Student: The target is the multiple antibiotic resistance protein MarR from Pelagimonas: MKTSKIAQPMPLPIGSLLHHLARRIETETSEALCDINLPLREFSLLIRLSVHPGLCQRDYAEQLAVDVSTFGRMVDRLVHQGLLERRNMPVDRRSKSLRLLPAGQDRLAAGYVHVAAVEKRVLAPLPPDQQQTFRTMLGLLSPPQDG

The starting minibinder is: SESVKEILEKFKEKFEGKKKLSVESAEKFIKDFQKQVKPKTDSENIENAFNVLYAALNILKKKSEKSGDDDDINAILQIPISFKFNHIQQIIDQ

In silico complex, binder last:
Amino acid sequence: MKTSKIAQPMPLPIGSLLHHLARRIETETSEALCDINLPLREFSLLIRLSVHPGLCQRDYAEQLAVDVSTFGRMVDRLVHQGLLERRNMPVDRRSKSLRLLPAGQDRLAAGYVHVAAVEKRVLAPLPPDQQQTFRTMLGLLSPPQDG
Amino acid sequence: SESVKEILEKFKEKFEGKKKLSVESAEKFIKDFQKQVKPKTDSENIENAFNVLYAALNILKKKSEKSGDDDDINAILQIPISFKFNHIQQIIDQ
Repeated sequence: MKTSKIAQPMPLPIGSLLHHLARRIETETSEALCDINLPLREFSLLIRLSVHPGLCQRDYAEQLAVDVSTFGRMVDRLVHQGLLERRNMPVDRRSKSLRLLPAGQDRLAAGYVHVAAVEKRVLAPLPPDQQQTFRTMLGLLSPPQDG
Repeated sequence: SESVKEILEKFKEKFEGKKKLSVESAEKFIKDFQKQVKPKTDSENIENAFNVLYAALNILKKKSEKSGDDDDINAILQIPISFKFNHIQQIIDQ
């Protein structure tokens, strides 16, 4: 007889809940970015170029954990779209750095608008005052982000 | 005089306390923030990040035809503002 068991399921561990939520946000963000022809990894590259410019291509590839051939194709695609350009490094002309162009800034901005819309939708079940509280709690629990 | 950390906390508090920001008020807020931060940082690195924020506001201006939904505006701006704060903090820590 199961009448002595807890009628409601045991709560999931925080790690499991956060994993499921992160997967949902990532999936919905990737779908939203398709509307502006911006794969999630390319969006991430544009963010890093905006926040931490002036690094060589290898540094960006390493930060994104993307192999050299995949990274090269990403950059080629973005250069072809006019979103960024390759530049020779002042010290070593065979080394290349990446520079975000104005069209790339516009594409990144459109990406941020889409991401925010996804987050609004994901957080919608929470009352508005609790949405800001939730963001604050996540910030307090998370280590400083590499932007 | 005033540290960048103190400036960041002021603007973060001011931003989080606002409930009804129009696109115009958000633009004014970001311009005021940029003006206070600019003399304390490398302007080229910061300028790119602020240009992206302005581009996002322009998109929102085009979409805001019925009324300024300040909850939507605050939520949308929170992502790029968070990246900007972290970026400025990294520059200061060096």

Tutor: All structures and effects on binding here are computed estimates, untested by experiment.

Student: Is the N45->L variant better, worse or the same as the starting design for binding the target?

Tutor: Much worse, by prediction. N45, on the binder's third helix, rests against P53 in a target loop. With leucine there, no reliable bound arrangement emerges, so its contacts are unknown. The branched, nonpolar side chain may fit poorly beside that loop.

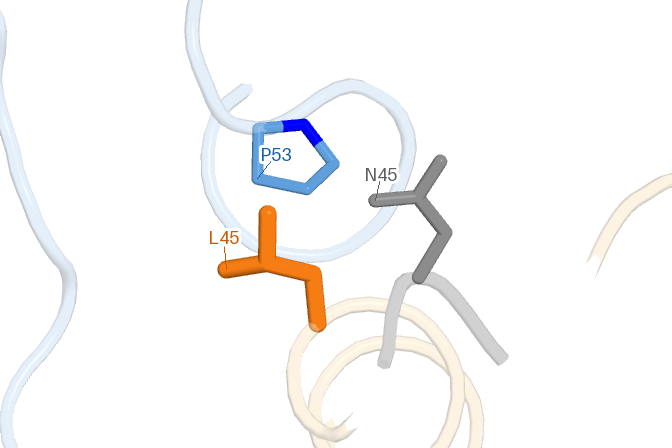
N45->L is overlaid on the earlier pose near target P53, with the old side chain gray, the new one orange and the target blue. These views use one predicted model apiece and draw its polar contacts as dashes; a bond that most other predictions lack is treated as absent in the text.

Student: Is the V52->I variant worse at binding than the incumbent?

Tutor: No, it is predicted to be better, and it becomes the incumbent. Binder position 52, also on helix 3, lies against target Q105, L108, A109 and Y112 with either residue. Isoleucine keeps valine's branching near the backbone and adds a carbon, which probably fills this largely nonpolar patch more fully. The gain comes even though binder F83 loses touch with target I47.

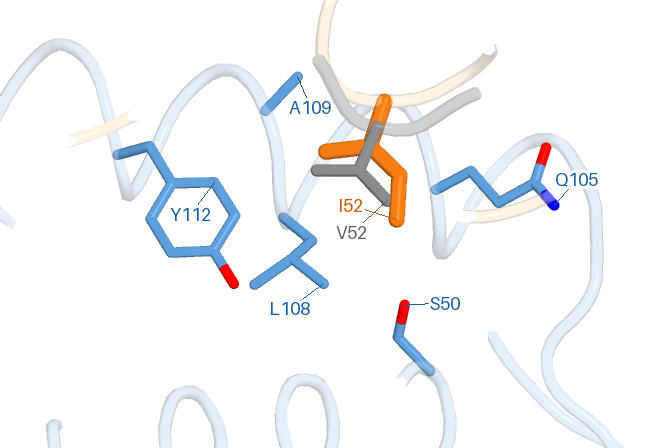
V52->I is shown with target S50, Q105, L108, A109 and Y112.

Student: Is N48->T a help, a hindrance or neither?

Tutor: A large predicted hindrance. N48, on binder helix 3, forms a hydrogen bond with target Q105, and the threonine variant has no dependable pose. Threonine is polar too, but its hydroxyl may lack the reach and bonding geometry of the amide.

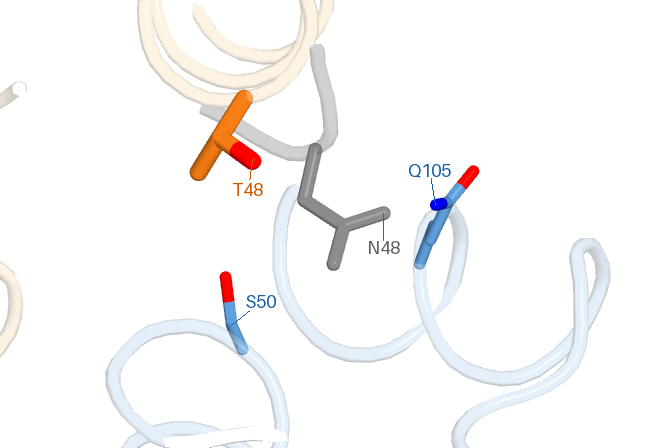
N48->T is overlaid on the earlier pose beside target S50 and Q105.

Student: What's the verdict on N48->S + L60->F?

Tutor: Very unfavourable, with much weaker binding expected. The binder gives up the amide that bonds to target Q105, while a bulky ring replaces the helix 3 leucine touching target V113. Again the complex cannot be placed with confidence. Serine may be too short, like threonine, but the phenylalanine could also be responsible.

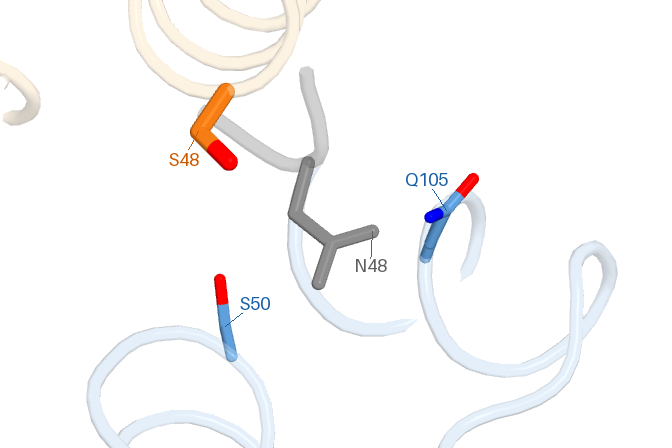
N48->S is overlaid on the earlier pose near target S50 and Q105.

Student: Is N45->D + I52->L likely to strengthen binding?

Tutor: No, it is predicted to weaken it greatly. In the incumbent, binder N45 touches target P53 and also hydrogen-bonds to the backbone of target V51. Aspartate keeps only the P53 contact and brings a negative charge. Leucine at 52 still meets target L108, A109 and Y112 but loses Q105. Either the charge or the shifted branch point could be costly.

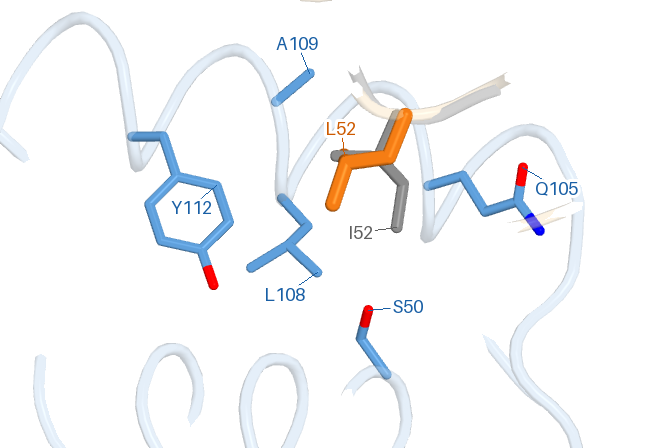
I52->L is shown among target S50, Q105, L108, A109 and Y112.

Student: Would A49->N hurt how this binder sticks to the target?

Tutor: Yes, it's predicted to hurt badly, leaving no trustworthy pose. A49, on binder helix 3, has no consistent contact with the target, so contacts don't explain this. Asparagine is larger and less inclined to form a helix, and might disturb the segment carrying binder N48 and I52.

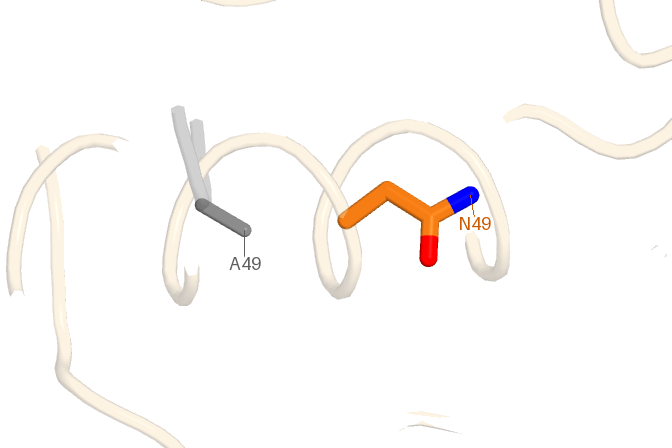
A49->N is overlaid on the earlier pose, with no target residue close enough to draw.

Student: How does I79->K compare with the incumbent: better, worse or the same?

Tutor: Far worse in the predictions. I79, on binder helix 4, sits against target A116 and E119. Lysine might seem a natural partner for that glutamate, but it forms no salt bridge and touches only target V115. A new hydrogen bond from binder K84 to target S50 doesn't compensate. This position seems to need nonpolar packing.

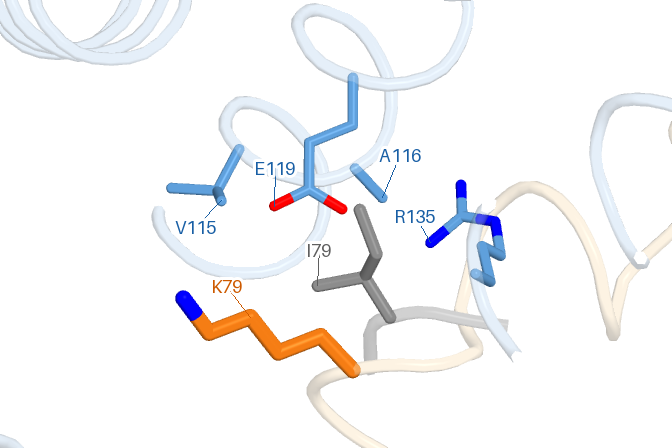
I79->K is shown with target V115, A116, E119 and R135.

Student: Does I76->Y + P80->Y bind worse than the incumbent?

Tutor: Yes, it is modelled as worse. On binder helix 4, Y76 keeps the contact with target A116 and adds A117, while Y80 lies against target Y112 as the proline does. Binder I79 also gains target K120, and binder F83 gains V115 and E119. The extra contacts don't explain the decline, though two large rings may be awkward to accommodate.

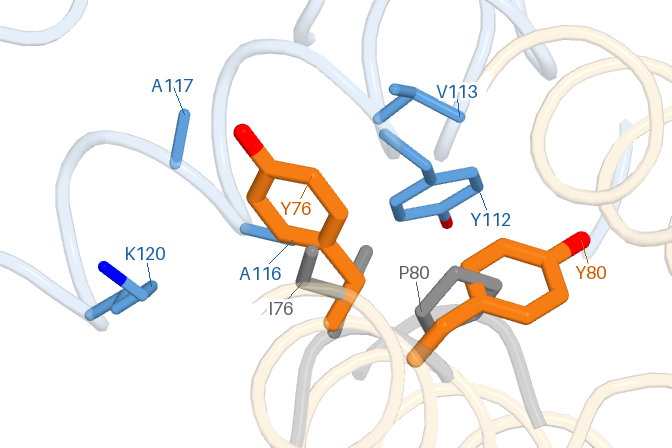
I76->Y + P80->Y is shown against target Y112, V113, A116, A117 and K120.

Student: Would you call I59->T + H87->T a help, a hindrance or neither?

Tutor: A hindrance, as computed. I59, on binder helix 3, covers target A109, A110 and V113, whereas the smaller, more polar threonine reaches only V113. On helix 4, T87 touches target V51 just as histidine does. Binder N48 gains packing against target Q105, and binder K84 bonds to target S50. Uncovering the two alanines is a plausible cost, but neither edit is tested alone.

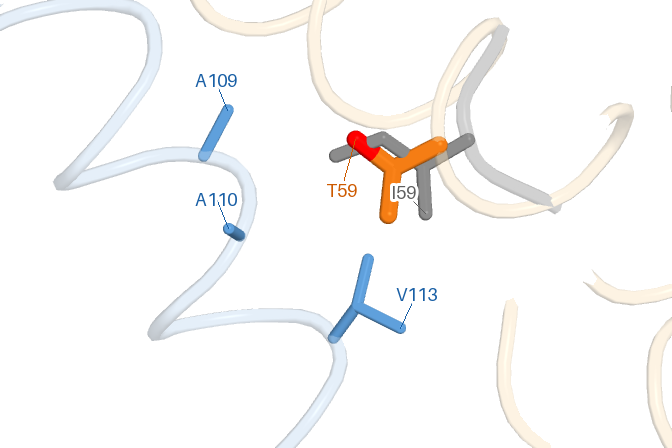
I59->T is shown beside target A109, A110 and V113.

Student: And the verdict on K63->L + F83->Y?

Tutor: Unfavourable, with weaker predicted binding. Binder position 63, on helix 3, only grazes target V113 with either residue. On helix 4, Y83 keeps phenylalanine's contact with target Y112, adds V115 and hydrogen-bonds to E119, while binder I76 picks up target A117. These gains leave the result unexplained. A hydrogen bond may not repay the cost of taking its partners out of water, or the leucine may be at fault.

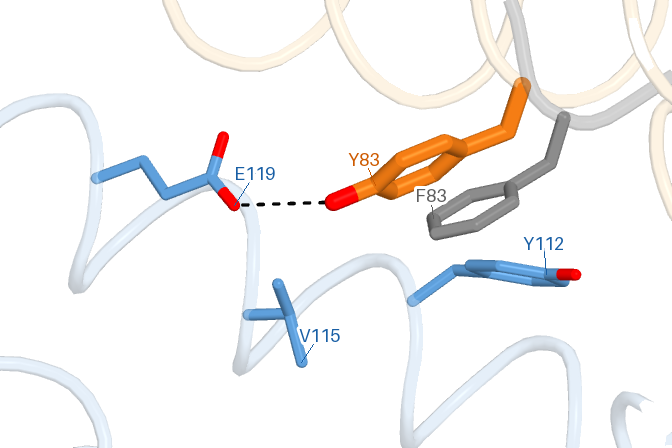
F83->Y is shown with target Y112, V115 and E119.

Student: Is N45->A likely to strengthen binding?

Tutor: Yes, the predictions favor it, and it joins I52 in the new incumbent. Binder A45 still touches target P53 but gives up the hydrogen bond to the V51 backbone, so that bond looks dispensable. Binder I76 also gains target A117. Given the leucine and aspartate variants, I infer that a small, uncharged, helix-forming residue suits the space beside this loop.

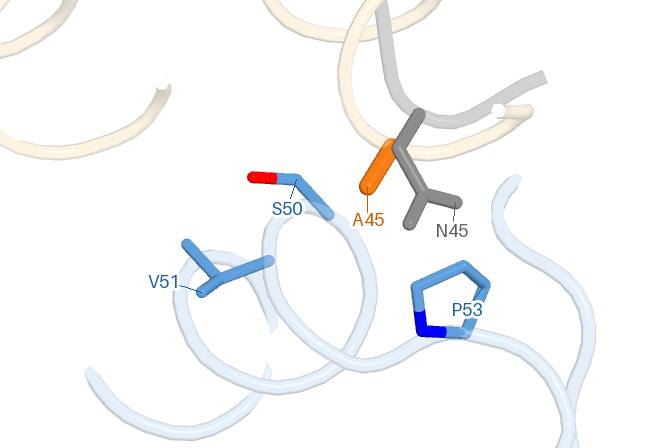
N45->A is shown near target S50, V51 and P53.

Student: Would P80->V + H87->N hurt binding?

Tutor: No, it is expected to help, and both edits enter the incumbent. Binder P80 now lies against target A116, and valine touches V113 instead. N87 keeps the contact with target V51 and forms a hydrogen bond to Y112, while binder K84 loses its own bond to that tyrosine. Binder I79 gains target K120, and binder F83 gains A116 and E119. Replacing proline restores a backbone NH and may help helix 4 settle against the target, though the credit cannot be divided between the edits.

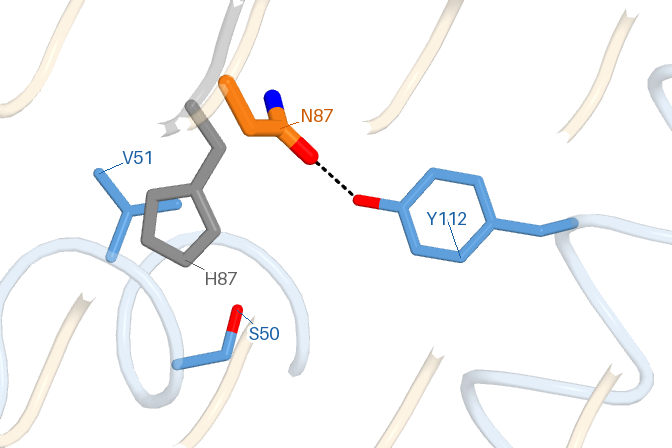
H87->N is shown with target S50, V51 and Y112.

Student: Is K31->E + D72->E better, worse or the same?

Tutor: About the same by prediction, so the incumbent stays. Binder position 31, on helix 2, has no lasting target contact either way. D72, on binder helix 4, forms a salt bridge with target K120, whereas the longer glutamate merely touches it. Binder I52 also loses target Q105, and binder I79 loses E119. That salt bridge does not appear decisive.

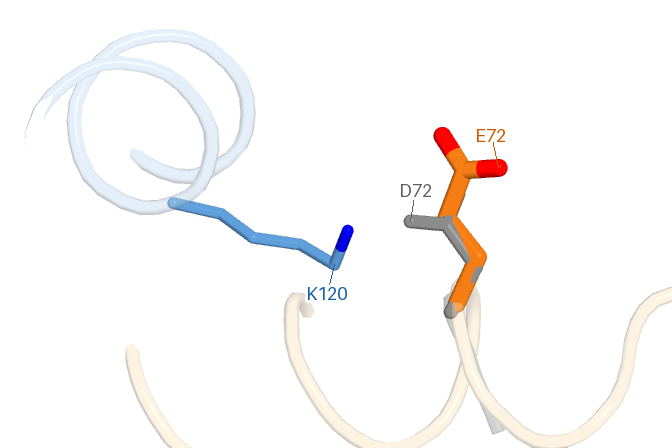
D72->E is shown beside target K120.

Student: Is the S82->T variant a weaker binder than the incumbent?

Tutor: No, it is predicted to be roughly equivalent, and it isn't kept. Although position 82 is on binder helix 4, neither residue engages the target steadily, so the extra methyl probably has little to act on.

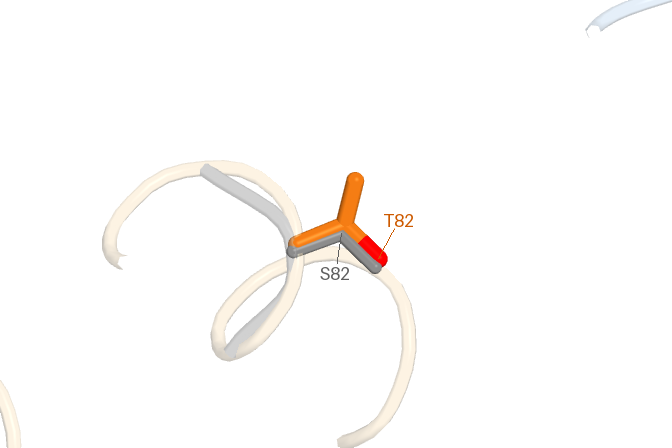
S82->T is shown with no target residue near enough to draw.

Student: Does E9->K + E16->D help, hinder or do neither?

Tutor: Neither, really, in the predictions, and the incumbent stands. Both positions are on binder helix 1 and make no regular target contact before or after. That probably explains why reversing one charge and shortening another side chain matter so little.

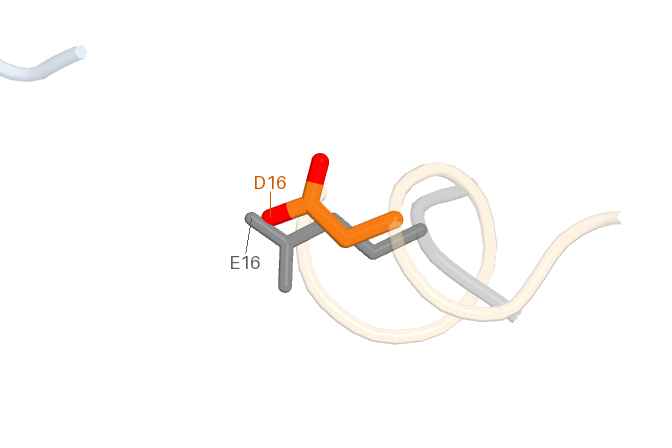
E16->D is shown with no target residue within drawing range.

Student: Which design is best overall?

Tutor: The one carrying N45->A + V52->I + P80->V + H87->N. It is predicted to bind far better than the start, with a confidently modelled interface. Its sequence is: SESVKEILEKFKEKFEGKKKLSVESAEKFIKDFQKQVKPKTDSEAIENAFNILYAALNILKKKSEKSGDDDDINAILQIVISFKFNNIQQIIDQ

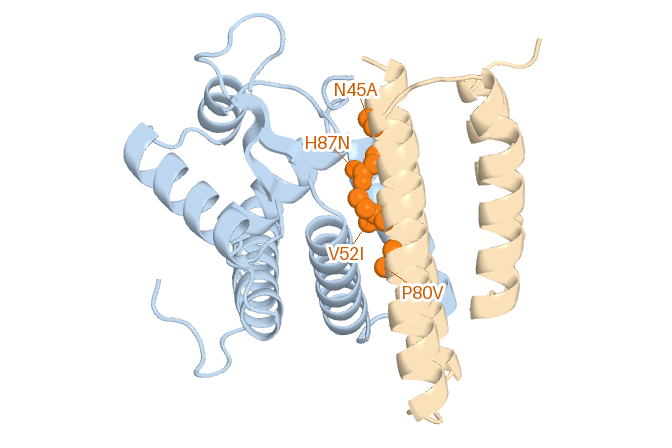
The whole final complex shows the target in pale blue and the binder in pale orange, with side chains that differ from the start as orange spheres.

Student: What does this target want from a binder?

Tutor: The predictions favor nonpolar side chains from binder helices 3 and 4 along the target's helical stretch from Q105 to K120. Binder I52 covers target Q105, L108, A109 and Y112, I59 covers A109, A110 and V113, and L60 and V80 meet V113. Further along, binder I79 and F83 share target A116 and E119, with F83 also against Y112 and V115.

Around target S50 to P53, they favor a small alanine at binder position 45 and asparagine at 48, which in the final model bonds to the target's S50 backbone instead of Q105. Binder N87, favored together with V80, supplies a hydrogen bond to target Y112.

They argue against leucine at binder position 45, threonine at 48, asparagine at 49 and lysine at 79. Tyrosines on helix 4 and threonine at 59 are also suspect, though tested only in paired edits. Fit appears to matter more than added contacts, and the tested edits at binder positions 9, 16, 31 and 82 offer no predicted gain.